# Fitting a minibinder to an ATP-grasp domain

A loop phenylalanine, surrounded by nonpolar binder side chains in the starting complex, is the landmark of this site on an ATP-grasp domain-containing protein from Candidatus Kentron sp. FW. The starting design is a helical minibinder of 94 residues. All complexes here are computer models, and every outcome is a prediction drawn from them.

Target sequence: MMRPLFPDFEFSTSKLSALHGGLFSPGRKYVIKPVKGLFAIGVRTLEEPGDIHRIREEIGRELAYNRRFFSERVLSGEDMIVEEFIEGE

Starting binder: PRDEILRAVAEGREREARRLLRESPDAEEVKRELVDFIRYNAERVVRQGILSHPFLRGIVRREMRALRDTFRRIFRDDPEYLRKVDRAFRLVLN

Backbone model:
Amino acid sequence: MMRPLFPDFEFSTSKLSALHGGLFSPGRKYVIKPVKGLFAIGVRTLEEPGDIHRIREEIGRELAYNRRFFSERVLSGEDMIVEEFIEGE
Amino acid sequence: PRDEILRAVAEGREREARRLLRESPDAEEVKRELVDFIRYNAERVVRQGILSHPFLRGIVRREMRALRDTFRRIFRDDPEYLRKVDRAFRLVLN
Repeated sequence: MMRPLFPDFEFSTSKLSALHGGLFSPGRKYVIKPVKGLFAIGVRTLEEPGDIHRIREEIGRELAYNRRFFSERVLSGEDMIVEEFIEGE
Repeated sequence: PRDEILRAVAEGREREARRLLRESPDAEEVKRELVDFIRYNAERVVRQGILSHPFLRGIVRREMRALRDTFRRIFRDDPEYLRKVDRAFRLVLN
């Protein structure tokens, strides 16, 4: 059964490299962001599960660029938060 | 010293950041780099459409406002860089 509002859904943490399309329900929207971060570095929405490969690569490049200036104490290198969000209901 | 200044800024250690910027021989280079980082990230946030998502818009704008206020306090004795900071953050804050 599809759970339209994930009433028991909680945010999840995951390694960036472990994110794949099977983790996401079609028709639902998600925010993916570093566990620790600033400047909205590494924040993306996922609206189609098939986009996850592209989004992972974009996040990875953005984290790598900013790693030159921020340690893992302030910008997570691999640990991500995944949250569902619901627009306009 | 550049990494140390950037970390102090990122961790909200404003007094330490101001001290390092006042005392570091690299201070002018670091100030330019900080403004460039702010501008780069502000432009990226706009380019990525993050502010088009109602859920993200409020959260991100609140965090950017807090960051702008922090940078304004860090640069309070440097009117030129204060103006540059304000201009860069306006890209995301109206």

Each candidate is built from the best design so far, called the template.

## Glutamate 11 to glycine and arginine 44 to leucine

Binder Glu11, in helix 1, grazes target Arg73 and Val74. Binder Arg44, in helix 3, hydrogen-bonds to the backbone of target Phe39 and Ala40, rests against Ile41 and forms a salt bridge with Glu62. What follows when they become glycine and leucine?

Predicted affinity falls sharply, and the template stays. No reliable pose emerges. Leucine cannot make arginine's polar bonds and glycine can weaken a helix, so either substitution could be responsible.

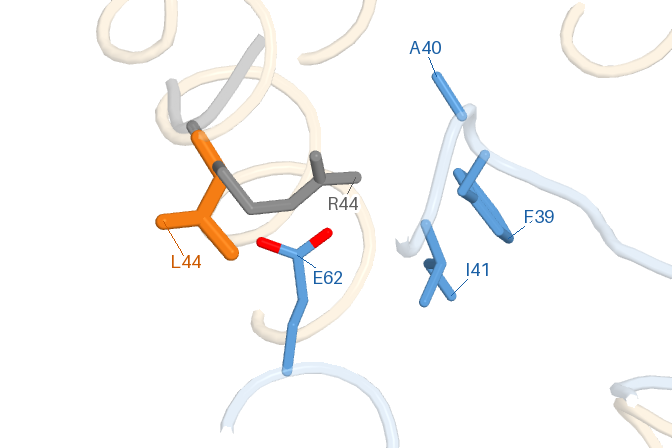
Arginine 44 to leucine, overlaid on the earlier pose, with the old side chain gray, the new one orange, and target Phe39, Ala40, Ile41 and Glu62 blue. Here and below, any dashes link polar atoms that lie close in one sampled model; the text goes by what most predictions agree on, which may be fewer bonds.

## Tyrosine 40 to phenylalanine and valine 45 to isoleucine

In binder helix 3, Tyr40 lies against target Tyr65, while Val45 just reaches target Phe39 and Ala40. How do phenylalanine and isoleucine compare?

This candidate is predicted to bind better and becomes the template. Ile45 settles against target Ala40, while Phe40 only brushes target Tyr65. Isoleucine's extra carbon may fill a gap, but neither substitution is tested alone.

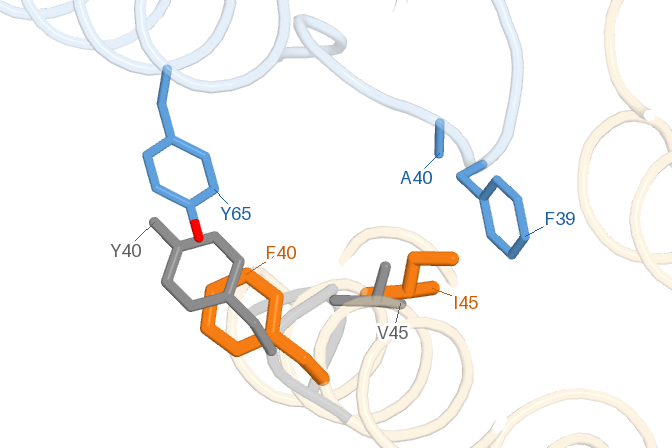
Tyrosine 40 to phenylalanine and valine 45 to isoleucine, with target Phe39, Ala40 and Tyr65.

## Glutamate 63 to glutamine

Binder Glu63, in helix 4, has no lasting contact with the target. Does a neutral amide here matter?

Predicted affinity rises, and the substitution is carried forward. Gln63 lies against target Leu38 and Phe39 and hydrogen-bonds to the Phe39 backbone. The pose shifts, bringing binder Arg7 to target Arg67 and Phe69. An amide is probably easier than a charge to bury beside this nonpolar loop.

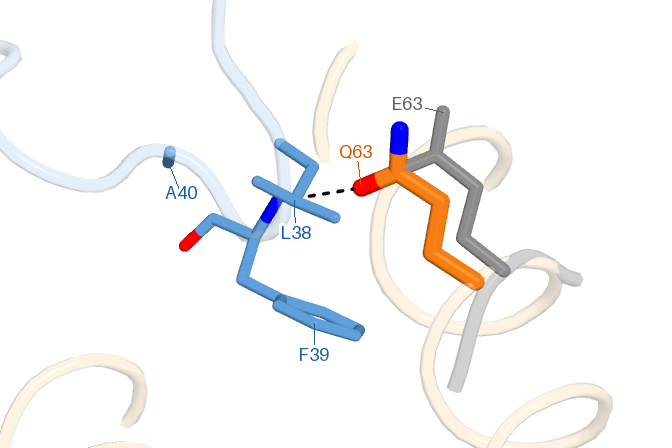
Glutamate 63 to glutamine, overlaid in the new pose, with target Leu38, Phe39 and Ala40.

## Arginine 7 to serine

Binder Arg7, in helix 1, hydrogen-bonds to the backbone of target Arg67 and leans on Phe69 and Phe70. What does serine do in its place?

The candidate scores far below the template and is dropped. In a shifted pose, Ser7 merely skims target Ser71, Arg73 and Val74, and binder Leu6 and Ala10 leave target Phe69. Serine seems too short to replace arginine's bond and packing.

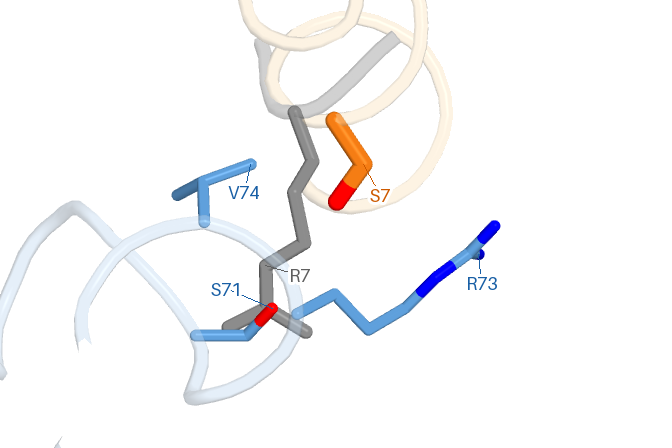
Arginine 7 to serine, overlaid in the new pose, with target Ser71, Arg73 and Val74.

## Leucine 6 to isoleucine

Binder Leu6, in helix 1, sits against target Phe69. How does its isomer fare?

It is predicted to bind worse, so leucine stays. Ile6 still meets target Phe69, but binder Arg7 and Leu34 lose that ring. Branching nearer the backbone may disturb the neighbors' packing.

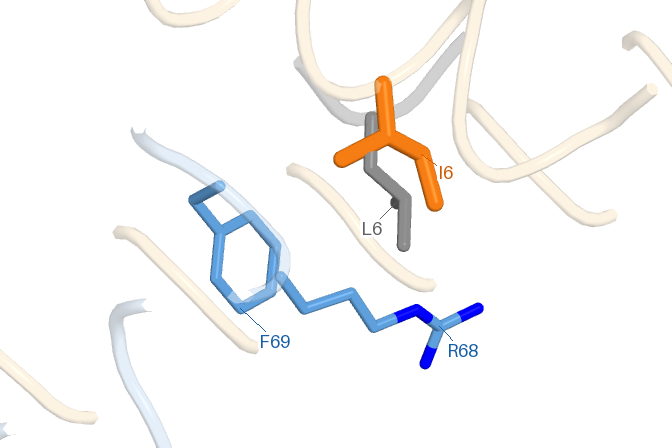
Leucine 6 to isoleucine, with target Arg68 and Phe69.

## Arginine 44 to tryptophan

Binder Arg44 still links the backbone of target Phe39 and Ala40 with Ile41 and Glu62. What happens with a large aromatic side chain there?

The substitution is predicted to be strongly deleterious and is discarded. The binder finds no dependable placement. Tryptophan, like leucine, lacks arginine's charge and multiple hydrogen-bond donors, which this spot probably requires.

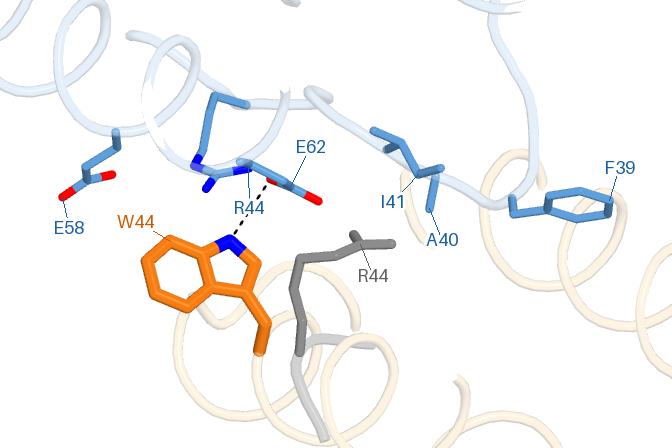
Arginine 44 to tryptophan, with target residues including Phe39, Ala40, Ile41 and Glu62.

## Aspartate 3 to glutamate

Binder Asp3, in helix 1, forms a salt bridge with target Arg68. Does a longer acid change anything?

The substitution is predicted to be neutral, and the template is unchanged. Glu3 makes only glancing contact with target Arg68, suggesting that this bridge contributes little by itself.

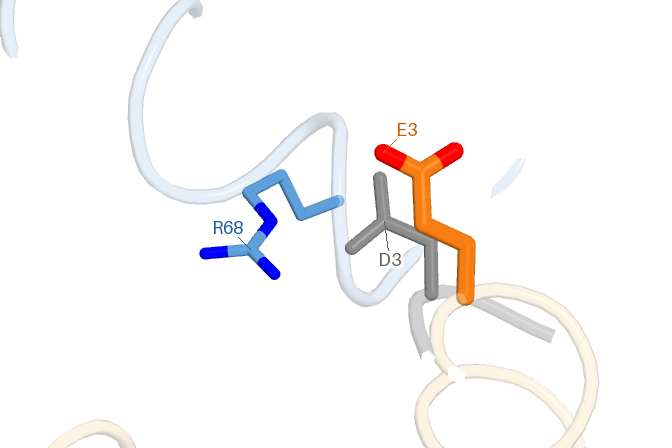
Aspartate 3 to glutamate, with target Arg68.

## Leucine 67 to threonine

Binder Leu67, in helix 4, presses against target Phe39. What is the effect of a smaller, more polar threonine?

Predicted affinity falls steeply, and leucine is retained. Thr67 still touches Phe39, but the binder moves and helix 1 loses contacts with target Arg67, Arg68 and Phe69. Leucine's shape may set how the whole binder sits.

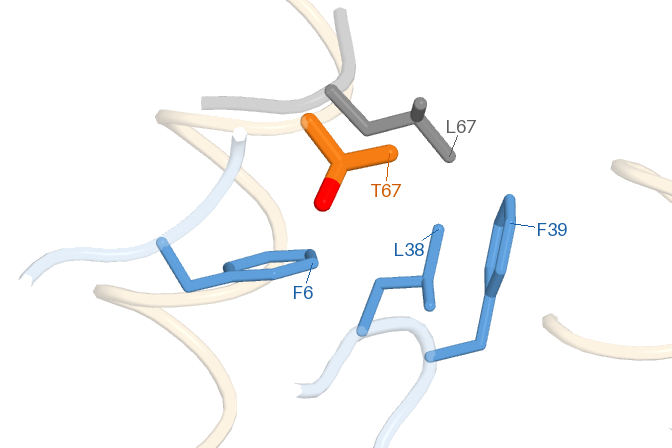
Leucine 67 to threonine, overlaid in the new pose, with target Phe6, Leu38 and Phe39.

## Phenylalanine 37 to leucine

Binder Phe37, in helix 3, nestles against target Phe69 and Phe70. How does leucine, also nonpolar, perform?

The candidate is predicted to bind much worse and is set aside. Leu37 reaches both rings, yet the pose changes and helix 1 gives up contacts with target Arg67, Arg68 and Phe69. The broader aromatic side chain probably supports the template's arrangement.

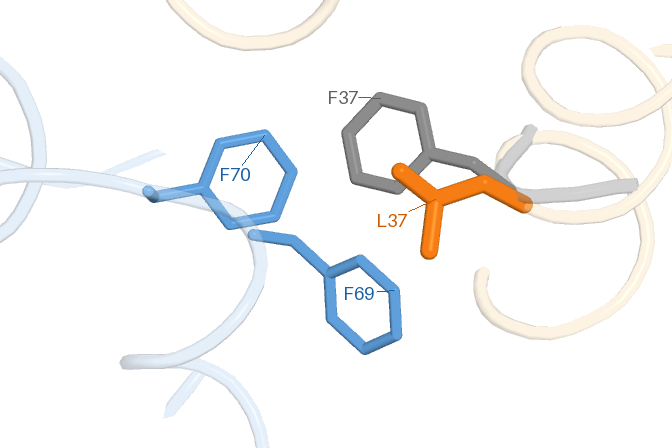
Phenylalanine 37 to leucine, overlaid in the new pose, with target Phe69 and Phe70.

## Arginine 7 to glutamine and methionine 64 to tyrosine

Binder Arg7 engages the target's Arg67 backbone, Phe69 and Phe70, while binder Met64, in helix 4, touches target Phe39. What do glutamine and tyrosine do together?

The pair scores far below the template, and neither is kept. Tyr64 contacts target Phe39 and hydrogen-bonds to its backbone, but Gln7 only grazes target Ser71. Losing arginine's reach is a plausible cause, as with serine, though tyrosine's share is unknown.

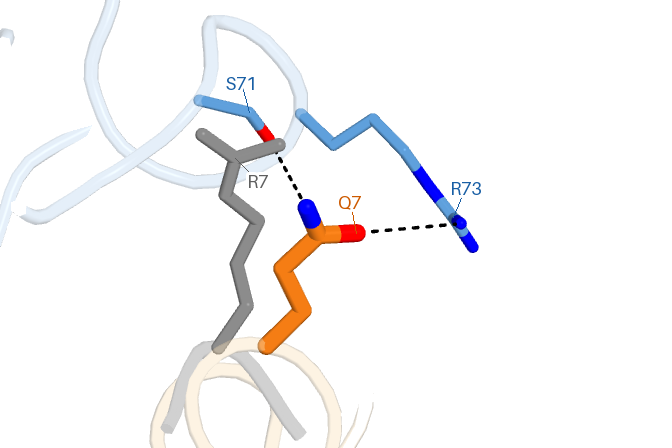
Arginine 7 to glutamine, overlaid in the new pose, with target Ser71 and Arg73.

## Glutamate 11 to aspartate

Binder Glu11 now rests on target Phe70 and Val74 and hydrogen-bonds to the backbone and side chain of Ser71. What does shortening it do?

Predicted affinity falls a long way, so glutamate remains. Asp11 holds on to target Ser71 and Val74 but loses Phe70, and the start of helix 1 sheds contacts as the pose shifts. The shorter acid may drag the helix out of position to reach Ser71.

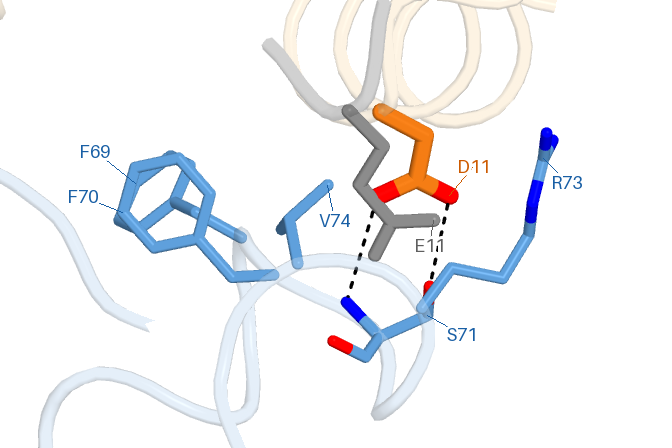
Glutamate 11 to aspartate, overlaid in the new pose, with target Phe69, Phe70, Ser71, Arg73 and Val74.

## Glutamate 11 to proline

What if binder Glu11, with its contacts to target Phe70, Ser71 and Val74, becomes proline?

This is predicted to be highly deleterious, and the template stands. Pro11 makes no stable target contact, and the binder shifts. Proline cannot supply glutamate's hydrogen bonds and probably distorts helix 1 as well.

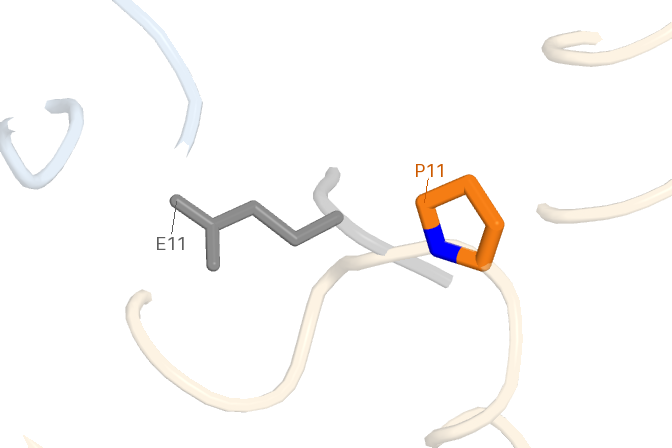
Glutamate 11 to proline, overlaid in the new pose, with no target residue near enough to draw.

## Leucine 67 to tryptophan

Binder Leu67 borders target Phe39. How does the bulkier tryptophan fare there?

The candidate scores far below the template and is not adopted. Trp67 touches both target Leu38 and Phe39, but the pose moves and helix 1 loses contacts, as it does with threonine. This position appears to need a particular size, and extra local contact does not compensate.

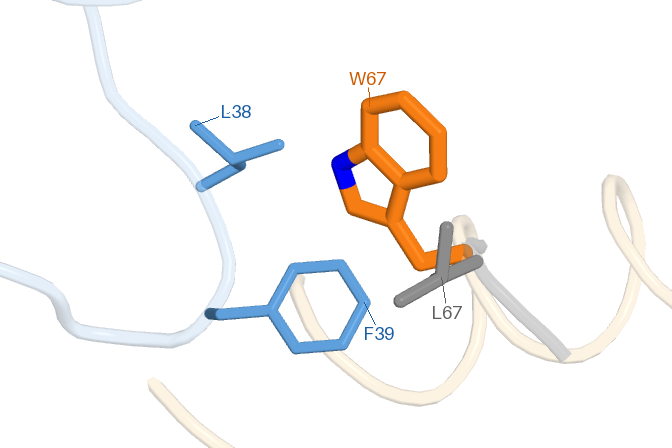
Leucine 67 to tryptophan, overlaid in the new pose, with target Leu38 and Phe39.

## Glutamate 33 to glutamine

Binder Glu33, in helix 3, forms a salt bridge with target Arg68. What comes of removing its charge?

The candidate is predicted to bind worse, and glutamate stays. Gln33 has no persistent target partner, and binder Arg7 and Ala10 slip off target Phe69 in an altered pose. The bridge likely helps hold this end of the interface.

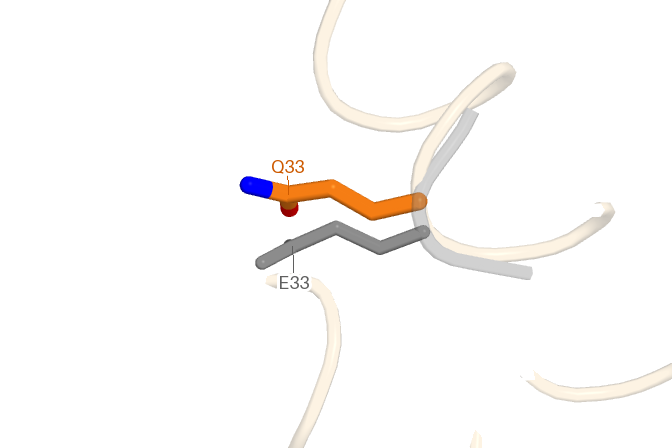
Glutamate 33 to glutamine, overlaid in the new pose, with no target residue in drawing range.

## Methionine 64 to phenylalanine

Binder Met64 lies alongside target Phe39. What happens when its flexible chain becomes a ring?

The substitution is predicted to be beneficial and joins the template. Phe64 keeps the same partner, so the contacts alone do not explain the gain. A rigid ring may fit Phe39 more snugly. The earlier tyrosine candidate cannot test that idea, because it also lacks binder Arg7.

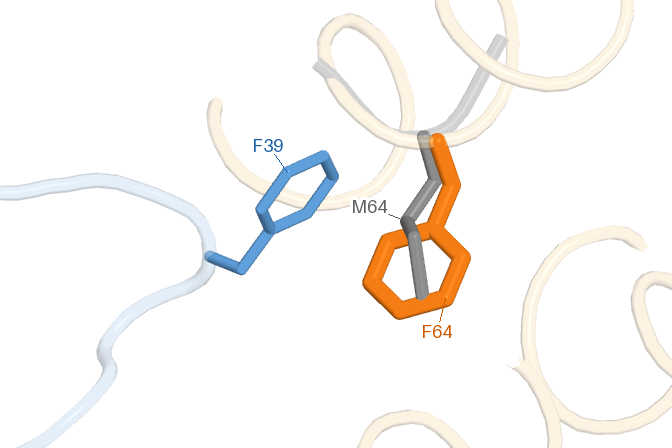
Methionine 64 to phenylalanine, with target Phe39.

## Isoleucine 59 to arginine

Binder Ile59, in helix 4, makes no sustained target contact. Does a positive charge here make a difference?

Predicted affinity is about level, and isoleucine is kept. Arg59 also stays clear of the target, which probably explains the tolerance.

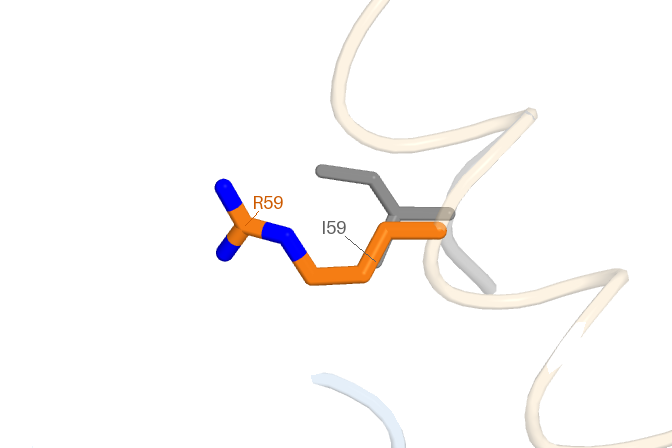
Isoleucine 59 to arginine, with no target residue close enough to show.

## Aspartate 3 to glutamate, with Phe64 in place

Binder Asp3 still pairs with target Arg68. How does glutamate behave in the current template?

The candidate scores about the same, so aspartate remains. This time Glu3 preserves the salt bridge. Either acid seems acceptable here.

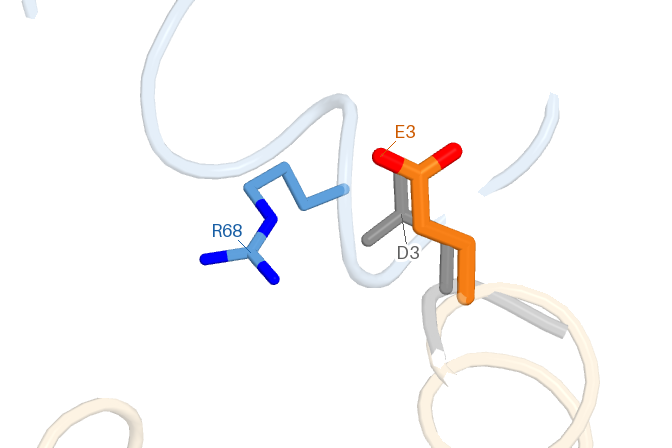
Aspartate 3 to glutamate, beside target Arg68.

## Glutamate 11 to lysine

Binder Glu11 now adds a salt bridge with target Arg73 to its contacts with Phe70, Ser71 and Val74. What does reversing its charge do?

Predicted affinity falls, and the template holds. Lys11 loses those interactions and puts a positive charge near target Arg73. Lost hydrogen bonds and repulsion probably both contribute.

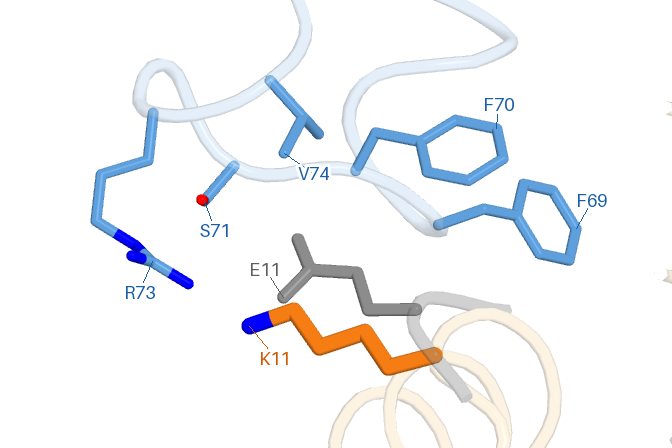
Glutamate 11 to lysine, with target Phe69, Phe70, Ser71, Arg73 and Val74.

## Phenylalanine 89 to leucine

Binder Phe89, in helix 5, touches target Phe39 in the starting design but has no regular target contact in the template. What does leucine change?

The substitution is predicted to be neutral and is not carried forward. Leu89 likewise lies off the interface, where the ring is apparently dispensable.

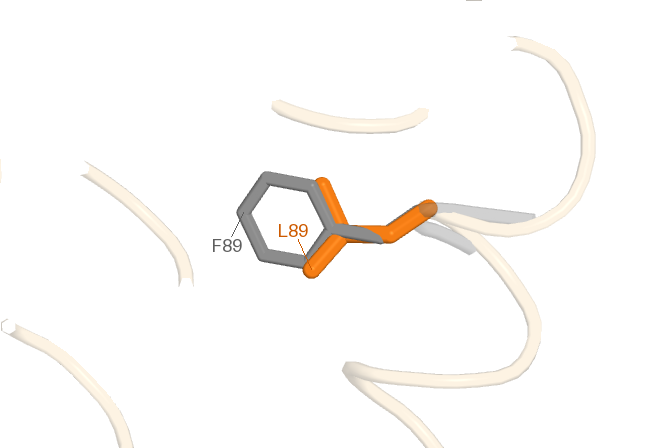
Phenylalanine 89 to leucine, with no target residue near enough to appear.

## What this target wants from a binder

The best design carries tyrosine 40 to phenylalanine, valine 45 to isoleucine, glutamate 63 to glutamine and methionine 64 to phenylalanine. It is predicted to bind far better than the start, with a confidently modeled interface.

Final binder: PRDEILRAVAEGREREARRLLRESPDAEEVKRELVDFIRFNAERIVRQGILSHPFLRGIVRRQFRALRDTFRRIFRDDPEYLRKVDRAFRLVLN

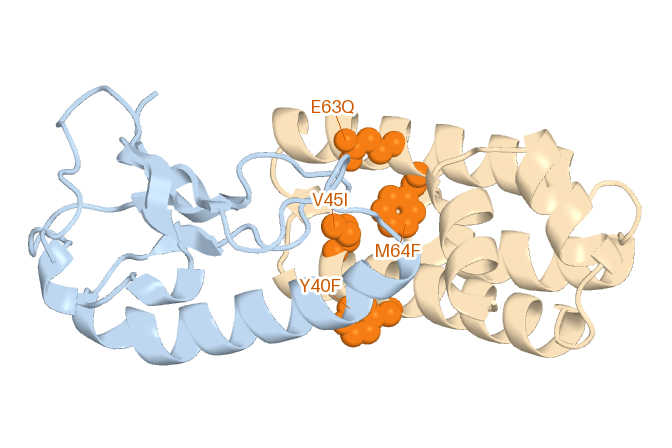
The final complex, with the target pale blue, the binder pale orange and the side chains that differ from the start as orange spheres.

Around target Phe39, the predictions favor a neutral amide at binder position 63, phenylalanine at 64 and leucine at 67. They also favor arginine at binder position 44, tying that loop's backbone to target Glu62. Binder Phe40 and Ile45 are supported only as a pair.

Around target Phe69 and Phe70, the models prefer binder Leu6, the long Arg7 and the aromatic Phe37. Acids flank this patch, with binder Glu11 reaching target Ser71 and Arg73, and binder Glu33 meeting target Arg68. Binder positions 3, 59 and 89 tolerate the substitutions tried.

The predictions argue against a negative charge at binder position 63, resizing Leu67, replacing Arg7 or Arg44, neutralizing Glu33, and putting a shorter acid, proline or lysine at 11. Even conservative substitutions call for care, since several keep their local partners while the modeled binder loses contacts elsewhere.